# Editing a minibinder against a 2'-5' RNA ligase

The target is a 2'-5' RNA ligase from Bacillota.

Target sequence: MYNKSLYLLAEFDAETEKVLSDYYKILHQNGFVGSQTKDLPYHFTLGSYDGSQENRLIDELESICNKTSEIELRLDHIGLFGLNVLFVEPNMNFELLSLQKSFFNNCGNGYHQWTAHATLLIDEPENTLKALQILAQEFKPMYARIESVGLFEFFPTRFIKRCDLLRK

Starting binder: MKEVKIKQSDELLDIFLTAKSAEEFEERLSAYLKKRGLKLAENFRLRLSGNKREVEIIAAAEESEEISIEEFIRRNP

Folding the sequences together gives this model.
Amino acid sequence: MYNKSLYLLAEFDAETEKVLSDYYKILHQNGFVGSQTKDLPYHFTLGSYDGSQENRLIDELESICNKTSEIELRLDHIGLFGLNVLFVEPNMNFELLSLQKSFFNNCGNGYHQWTAHATLLIDEPENTLKALQILAQEFKPMYARIESVGLFEFFPTRFIKRCDLLRK
Amino acid sequence: MKEVKIKQSDELLDIFLTAKSAEEFEERLSAYLKKRGLKLAENFRLRLSGNKREVEIIAAAEESEEISIEEFIRRNP
């Protein structure tokens, strides 16, 4: 059994959320369910942290969100990690990278550098490949907006706190 | 781990969009990489532009990083 970890999730405005949900619905209608965490809004994972850091992360979340404006960006790529994770990837911008760096600690995302991604499907290779081919026919680059950051614990899922970014 | 970016559209795009099985996909992608002195890592990353004209592969060098795809998934719920 793994120790529980805390996660900071960048969350989208309602219109972005709906578009990503609609892409998943296309996949689901084609028989692709996946094993991704489904009781969360679509998101970019900004970081993962040890459970002992909960109180400090709550304070940091409030402090950083109170001085960070909503982030406008493009979602303009479909990505794969191996043949197991299908996601939408942003065009990285300074504001998103700065937000992620604001919460930086020694845990990171476990890769050489942080890869922002909004997961649509986690599945076995045959399913993920076919889902990619379907999504590629439907996907169009879009503008998106990050409006808030949520702090969660997994597993099981426990919502801890959400702070809105500054409007405008 | 050593990430190698290959930005090529035609052959990679064809593999992405037309492979009929995961086995065919991995065989064609591995053959593509082998011509370039590379091996396909378990934790490879790919991305396809939204206009379907560019594809980028981020392949590990011959010896891939220790982080497995299972560990990546665990860290990025």
């Amino acid at each position: 059994m793994y120790n529980k970890s805390l996660y900071l999730l960048a969350e989208f405005d309602a219109e972005t959320e709906k578009v990503l949900s609609d892409y998943y619905k296309i996949l689901h209608q084609n028989g692709f369910v996946g094993s991704q965490t489904k009781d969360l809004p679509y998101h970019f994972t900004l970081g993962s942290y040890d459970g002992s850091q909960e109180n400090r992360l709550i304070d940091e979340l409030e402090s950083i969100c109170n001085k960070t404006s909503e982030i406008e960006l493009r979602l303009d790529h479909i990505g794969l990690f191996g043949l197991n994770v299908l996601f939408v990837e942003p065009n990285m911008n300074f504001e998103l990278l700065s937000l992620q760096k604001s919460f930086f600690n020694n845990c990171g995302n476990g890769y050489h550098q942080w890869t922002a991604h909004a997961t649509l499907l986690i599945d076995e290779p045959e399913n993920t490949l076919k889902a990619l081919q379907i999504l590629a026919q439907e996907f169009k680059p879009m503008y998106a907006r990050i409006e808030s950051v949520g702090l969660f614990e997994f597993f099981p899922t426990r919502f801890i706190k959400r702070c809105d970014l500054l409007r405008k | 781990m050593k990430e190698v970016k290959i930005k090529q559209s035609d052959e990679l795009l064809d593999i992405f969009l037309t492979a009929k099985s995961a086995e065919e996909f991995e065989e064609r992608l591995s053959a593509y990489l082998k011509k370039r002195g590379l091996k396909l890592a378990e934790n490879f990353r790919l991305r396809l532009s939204g206009n379907k004209r560019e594809v980028e592969i981020i392949a590990a060098a011959e010896e891939s990083e220790e982080i497995s795809i299972e560990e990546f998934i665990r860290r990025n719920p």

All structures and binding outcomes here are computed predictions, not measurements.

## Step 1: L46V

With L46V, predicted affinity is essentially unchanged. Both leucine and valine at this strand position make a backbone hydrogen bond with target L80 and rest against it, which may explain why the shorter side chain suffices. The starting design remains the template.

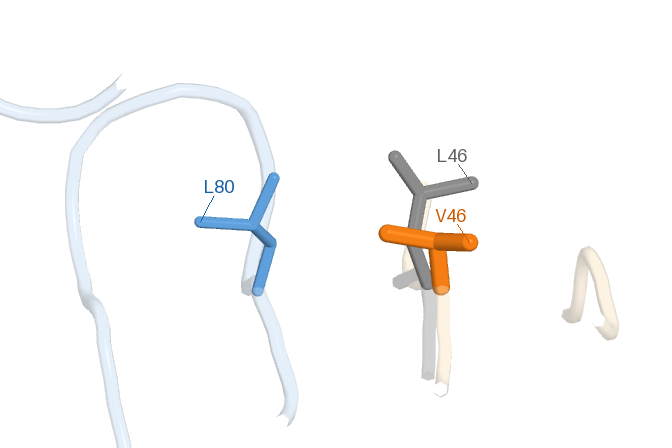
L46V beside target L80, with the old side chain gray, the new one orange and target residues blue. Only one of the repeated predictions is pictured each time, with dashes for its possible hydrogen bonds; some don't hold up in repeat predictions, and the text doesn't count them.

## Step 2: A19S, N51D, E65Y

Together, A19S, N51D and E65Y make the modelled interaction stronger. Binder S19 keeps alanine's backbone hydrogen bond to target Q133, and neighbouring L17 gains one too. Position 51 has no steady contact before or after, while the new tyrosine only grazes target Y111. No single edit can be credited, and all three enter the template.

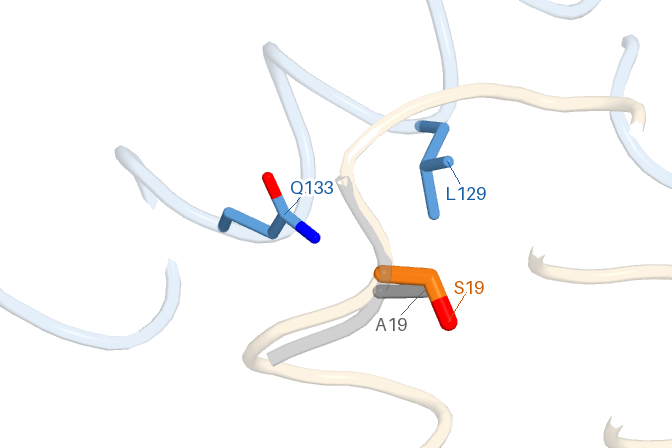
A19S with target L129 and Q133.

## Step 3: Y65F

Y65F leaves the design about level by the score. Without its hydroxyl, this loop residue loses its faint touch on target Y111, a contact that apparently matters little. The template keeps tyrosine.

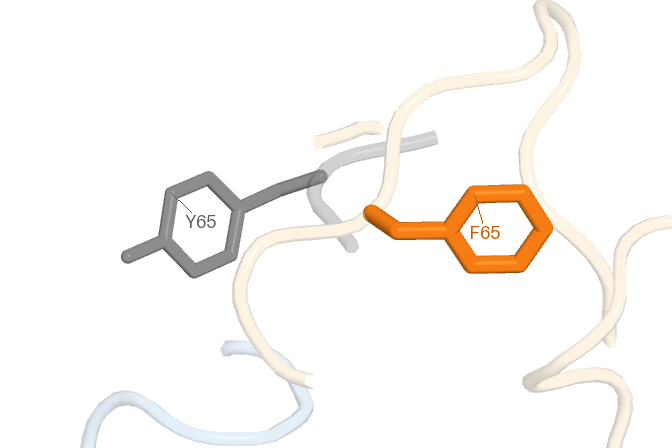
Y65F, with the old binder laid onto the new pose and no target residue close enough to draw.

## Step 4: G50P

Predicted affinity rises with G50P. The glycine, just past the binder's second strand, made a backbone hydrogen bond with target D76. Proline gives that up but nestles against target I78, A136 and F139, and binder D51 now meets target P141. Covering this nonpolar patch, and perhaps stiffening the loop, seems to outweigh the lost bond and binder K52's lost hold on target A136. P50 joins the template.

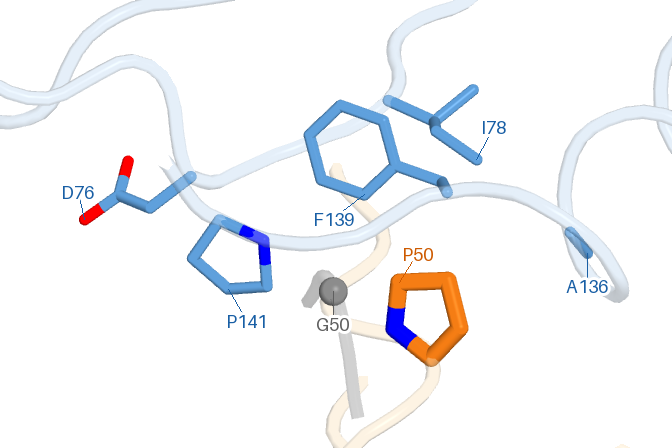
G50P among target D76, I78, A136, F139 and P141.

## Step 5: E42L, F44H, L48N

The modelled interaction gets much weaker with E42L, F44H and L48N. The pose shifts, and backbone pairing with target G82 passes from binder position 44 to 42, while pairing with target L80 passes from 46 to 44. Binder N48 loses leucine's backbone bond with target I78 and turns to target F139. The strand appears to have slipped out of register, possibly because two hydrophobic residues became polar. The template is unchanged.

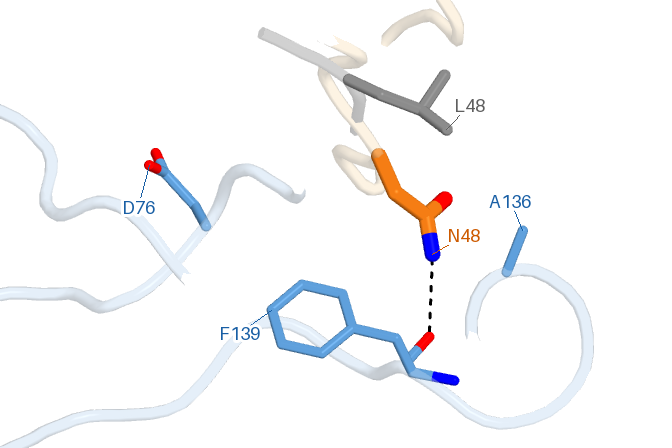
L48N near target D76, A136 and F139, with the old binder laid onto the new pose.

## Step 6: N43I, D51W, P77Q

The design carrying N43I, D51W and P77Q is inferior by the score. Binder position 43 trades target F81 for L83, and W51 adds target D76 to the existing contact with P141. At the binder's C-terminus, glutamine loses proline's contacts with target Y7 and F154 and its backbone bond to target H43. That release is a plausible cost, though it is not tested alone. None of these edits is kept.

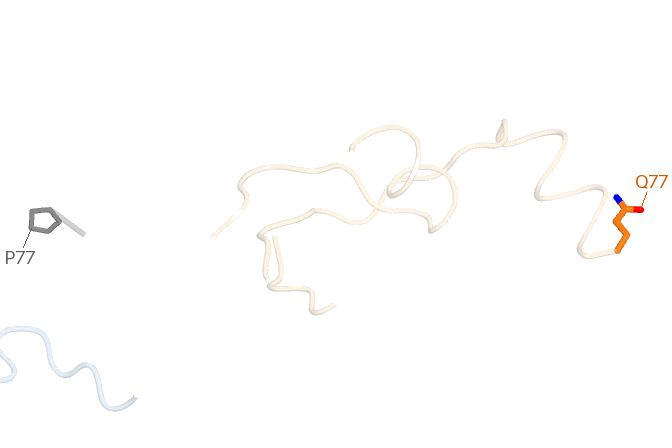
P77Q, with the old binder laid onto the new pose and no target residue within drawing range.

## Step 7: Y65E

Y65E makes no real difference to predicted affinity. The tyrosine only brushes target H112 in this template, and glutamate has no steady partner. Tolerance of both phenylalanine and glutamate suggests that position 65 contributes little. Y65 stays.

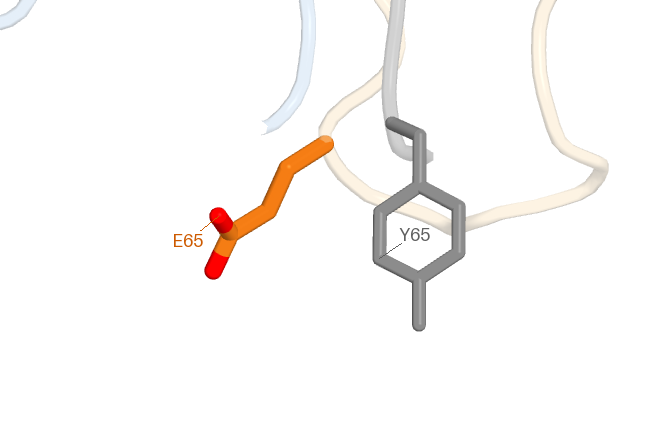
Y65E, with the old binder laid onto the new pose and no target residue near enough to show.

## Step 8: L17K, L48Y, P50E

Predicted affinity falls sharply under L17K, L48Y and P50E. Binder position 17 stays marginal, and Y48 keeps the backbone bond with target I78 while leaning on I78 and A136. Binder E50, however, abandons target I78 and F139 and scarcely reaches A136. A charge is probably a poor match for that nonpolar patch, although the other edits may share the blame. All three are dropped.

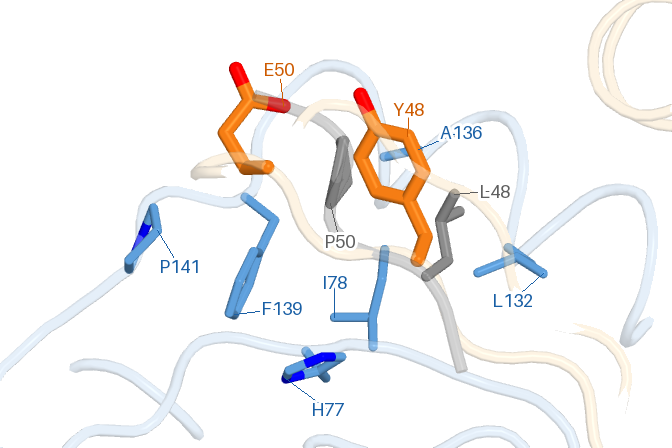
L48Y and P50E with target H77, I78, L132, A136, F139 and P141.

## Step 9: R45A

R45A weakens the modelled interaction. From the binder's strand, arginine forms a salt bridge with target E89 and lies against target Y111 and T115, whereas alanine reaches only target F81. Binder F16 and L46 also lose hold of target L80 and L132, respectively, so the long side chain may help seat the wider interface. The template retains arginine.

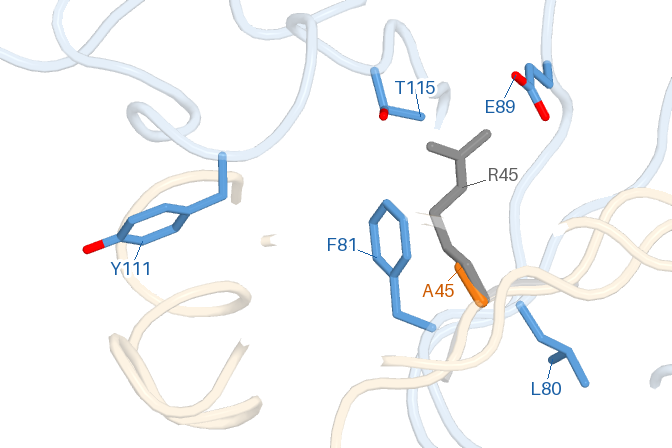
R45A with target L80, F81, E89, Y111 and T115.

## Step 10: N43Q, F44L, I69T

Combining N43Q, F44L and I69T gives a design that is far inferior by the score. Binder Q43 leaves target F81. Binder L44 keeps the backbone bond with target G82 but lacks the ring's packing against L80 and G82. In the binder's third helix, the smaller, more polar T69 loses target F81 and N84. Thinner cover over this hydrophobic stretch likely explains the decline, and the edits are discarded.

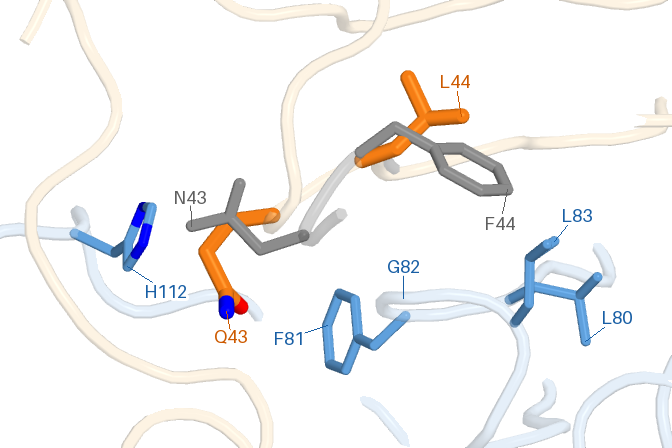
F44L and N43Q with target L80, F81, G82, L83 and H112.

## Step 11: E63D

With E63D, the modelled interaction gets stronger. Neither acid at this loop position contacts the target steadily, so any effect seems indirect. Binder I73 and P77 gain target Y2, and binder N76 gains target F81, while binder R45 loses target E89 and Y111. The shorter side chain may reposition the last helix, but the contacts do not settle the cause. D63 goes into the template.

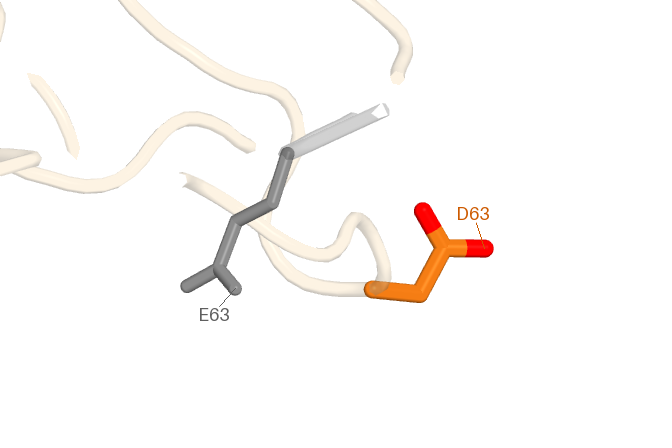
E63D, with the old binder laid onto the new pose and no target residue close enough to appear.

## Step 12: S19R, I69T, I73F

S19R, I69T and I73F bring a large fall in predicted affinity. The pose moves, and binder R19 loses serine's backbone bond to target Q133. In the last helix, T69 again gives up target F81 and N84, and F73 loses isoleucine's contacts with target Y2 and V85. These sites may need compact aliphatic side chains, though neither edit is isolated. The template stands.

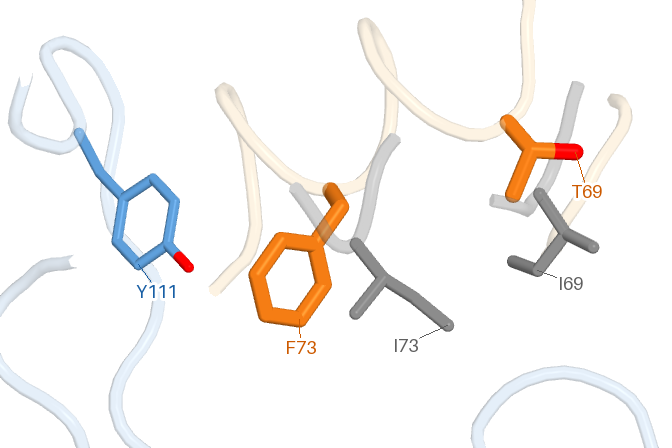
I73F and I69T with target Y111, the old binder laid onto the new pose.

## Step 13: P50F

The modelled interaction becomes far weaker with P50F. Phenylalanine meets the same target residues as proline, I78, A136 and F139, so hydrophobicity alone is evidently not enough. Elsewhere, binder F16 and F44 lose target L80, and binder D51 gains a salt bridge with target R74 but sits near the like-charged target D76. The larger ring or the freer backbone may unsettle the fit. Proline is kept.

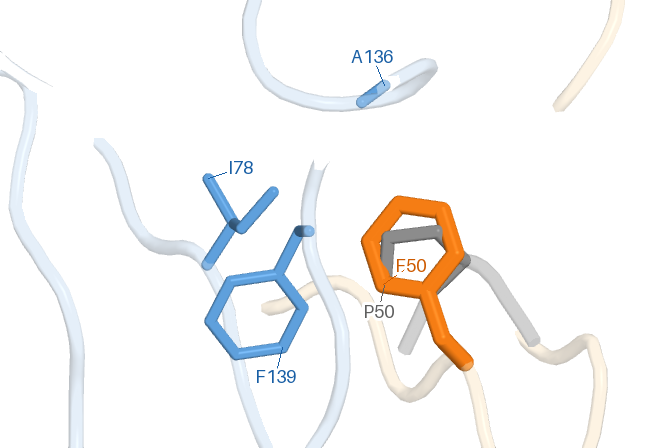
P50F against target I78, A136 and F139.

## Step 14: L46V

On the current template, L46V lowers predicted affinity. Leucine now reaches target L132 as well as L80, and valine preserves only the backbone bond and packing with L80. In step 1 there was no L132 contact to lose, which may be why the same edit was neutral there. L46 remains.

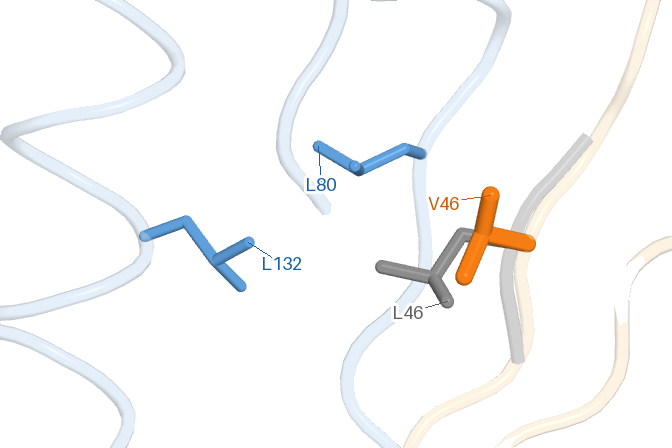
L46V with target L80 and L132.

## Step 15: R45K

R45K is much inferior by the score. Lysine keeps arginine's contact with target F81 and even forms a salt bridge with target E89, which R45 lacks in this template. Meanwhile, binder F16 and F44 lose target L80, and binder I73 loses target Y2. Positive charge alone seems insufficient, and arginine's flat guanidinium group may better support the surrounding packing. The edit is not kept.

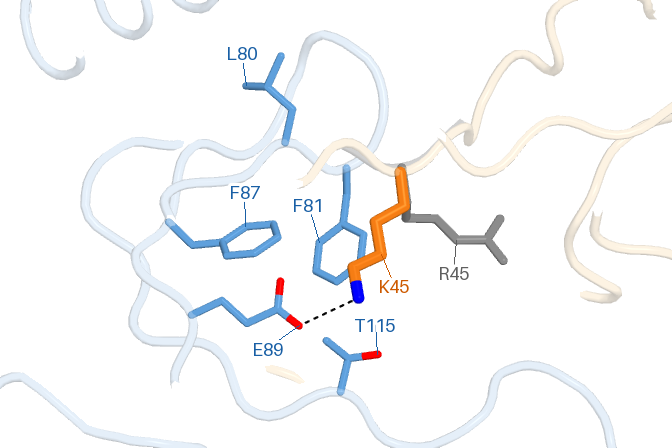
R45K with target L80, F81, F87, E89 and T115.

## The final design

The best design is the template from step 11, carrying A19S, G50P, N51D, E63D and E65Y. Its predicted affinity is far above that of the start, and its interface is modelled with confidence.

Final binder: MKEVKIKQSDELLDIFLTSKSAEEFEERLSAYLKKRGLKLAENFRLRLSPDKREVEIIAAAEDSYEISIEEFIRRNP

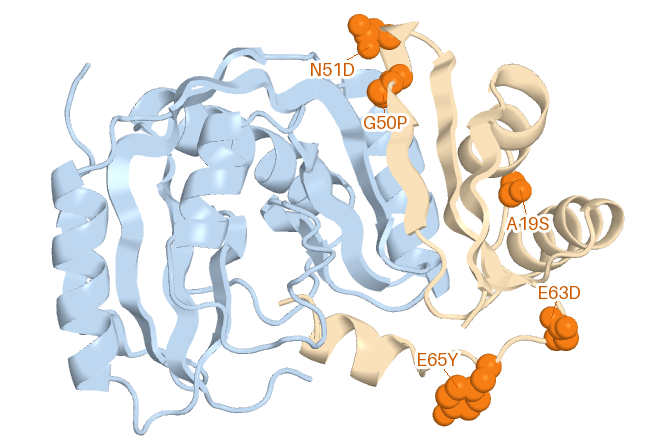
The final complex, with the target pale blue, the binder pale orange and side chains that differ from the start as orange spheres.

## What this target wants

The predictions favor a binder strand held in register, with the backbones of F44, L46 and L48 paired to target G82, L80 and I78. They prefer an aromatic ring at binder position 44, arginine at 45, leucine at 46 to reach target L132, and a compact proline at 50 against target I78, A136 and F139. Binder R47 supplies a salt bridge with target E89.

On one flank, binder F16, A22 and F25 cover the target helix spanning P125 to A136, with backbone bonds from binder positions 16, 17 and 19 to target Q133. On the other, nonpolar I69, F72, I73 and P77 meet target F81, V85, Y2 and Y7. Away from the interface, aspartate is favored at binder position 63, while 65 is permissive.

The predictions disfavor phenylalanine at binder position 50, alanine or lysine at 45, and valine at 46 once target L132 is within reach. Less certainly, since these edits came in groups, they argue against polar replacements at 44, 48, 50, 69 and 77 and extra bulk at 73. An added salt bridge is not expected to make up for lost hydrophobic packing around target L80.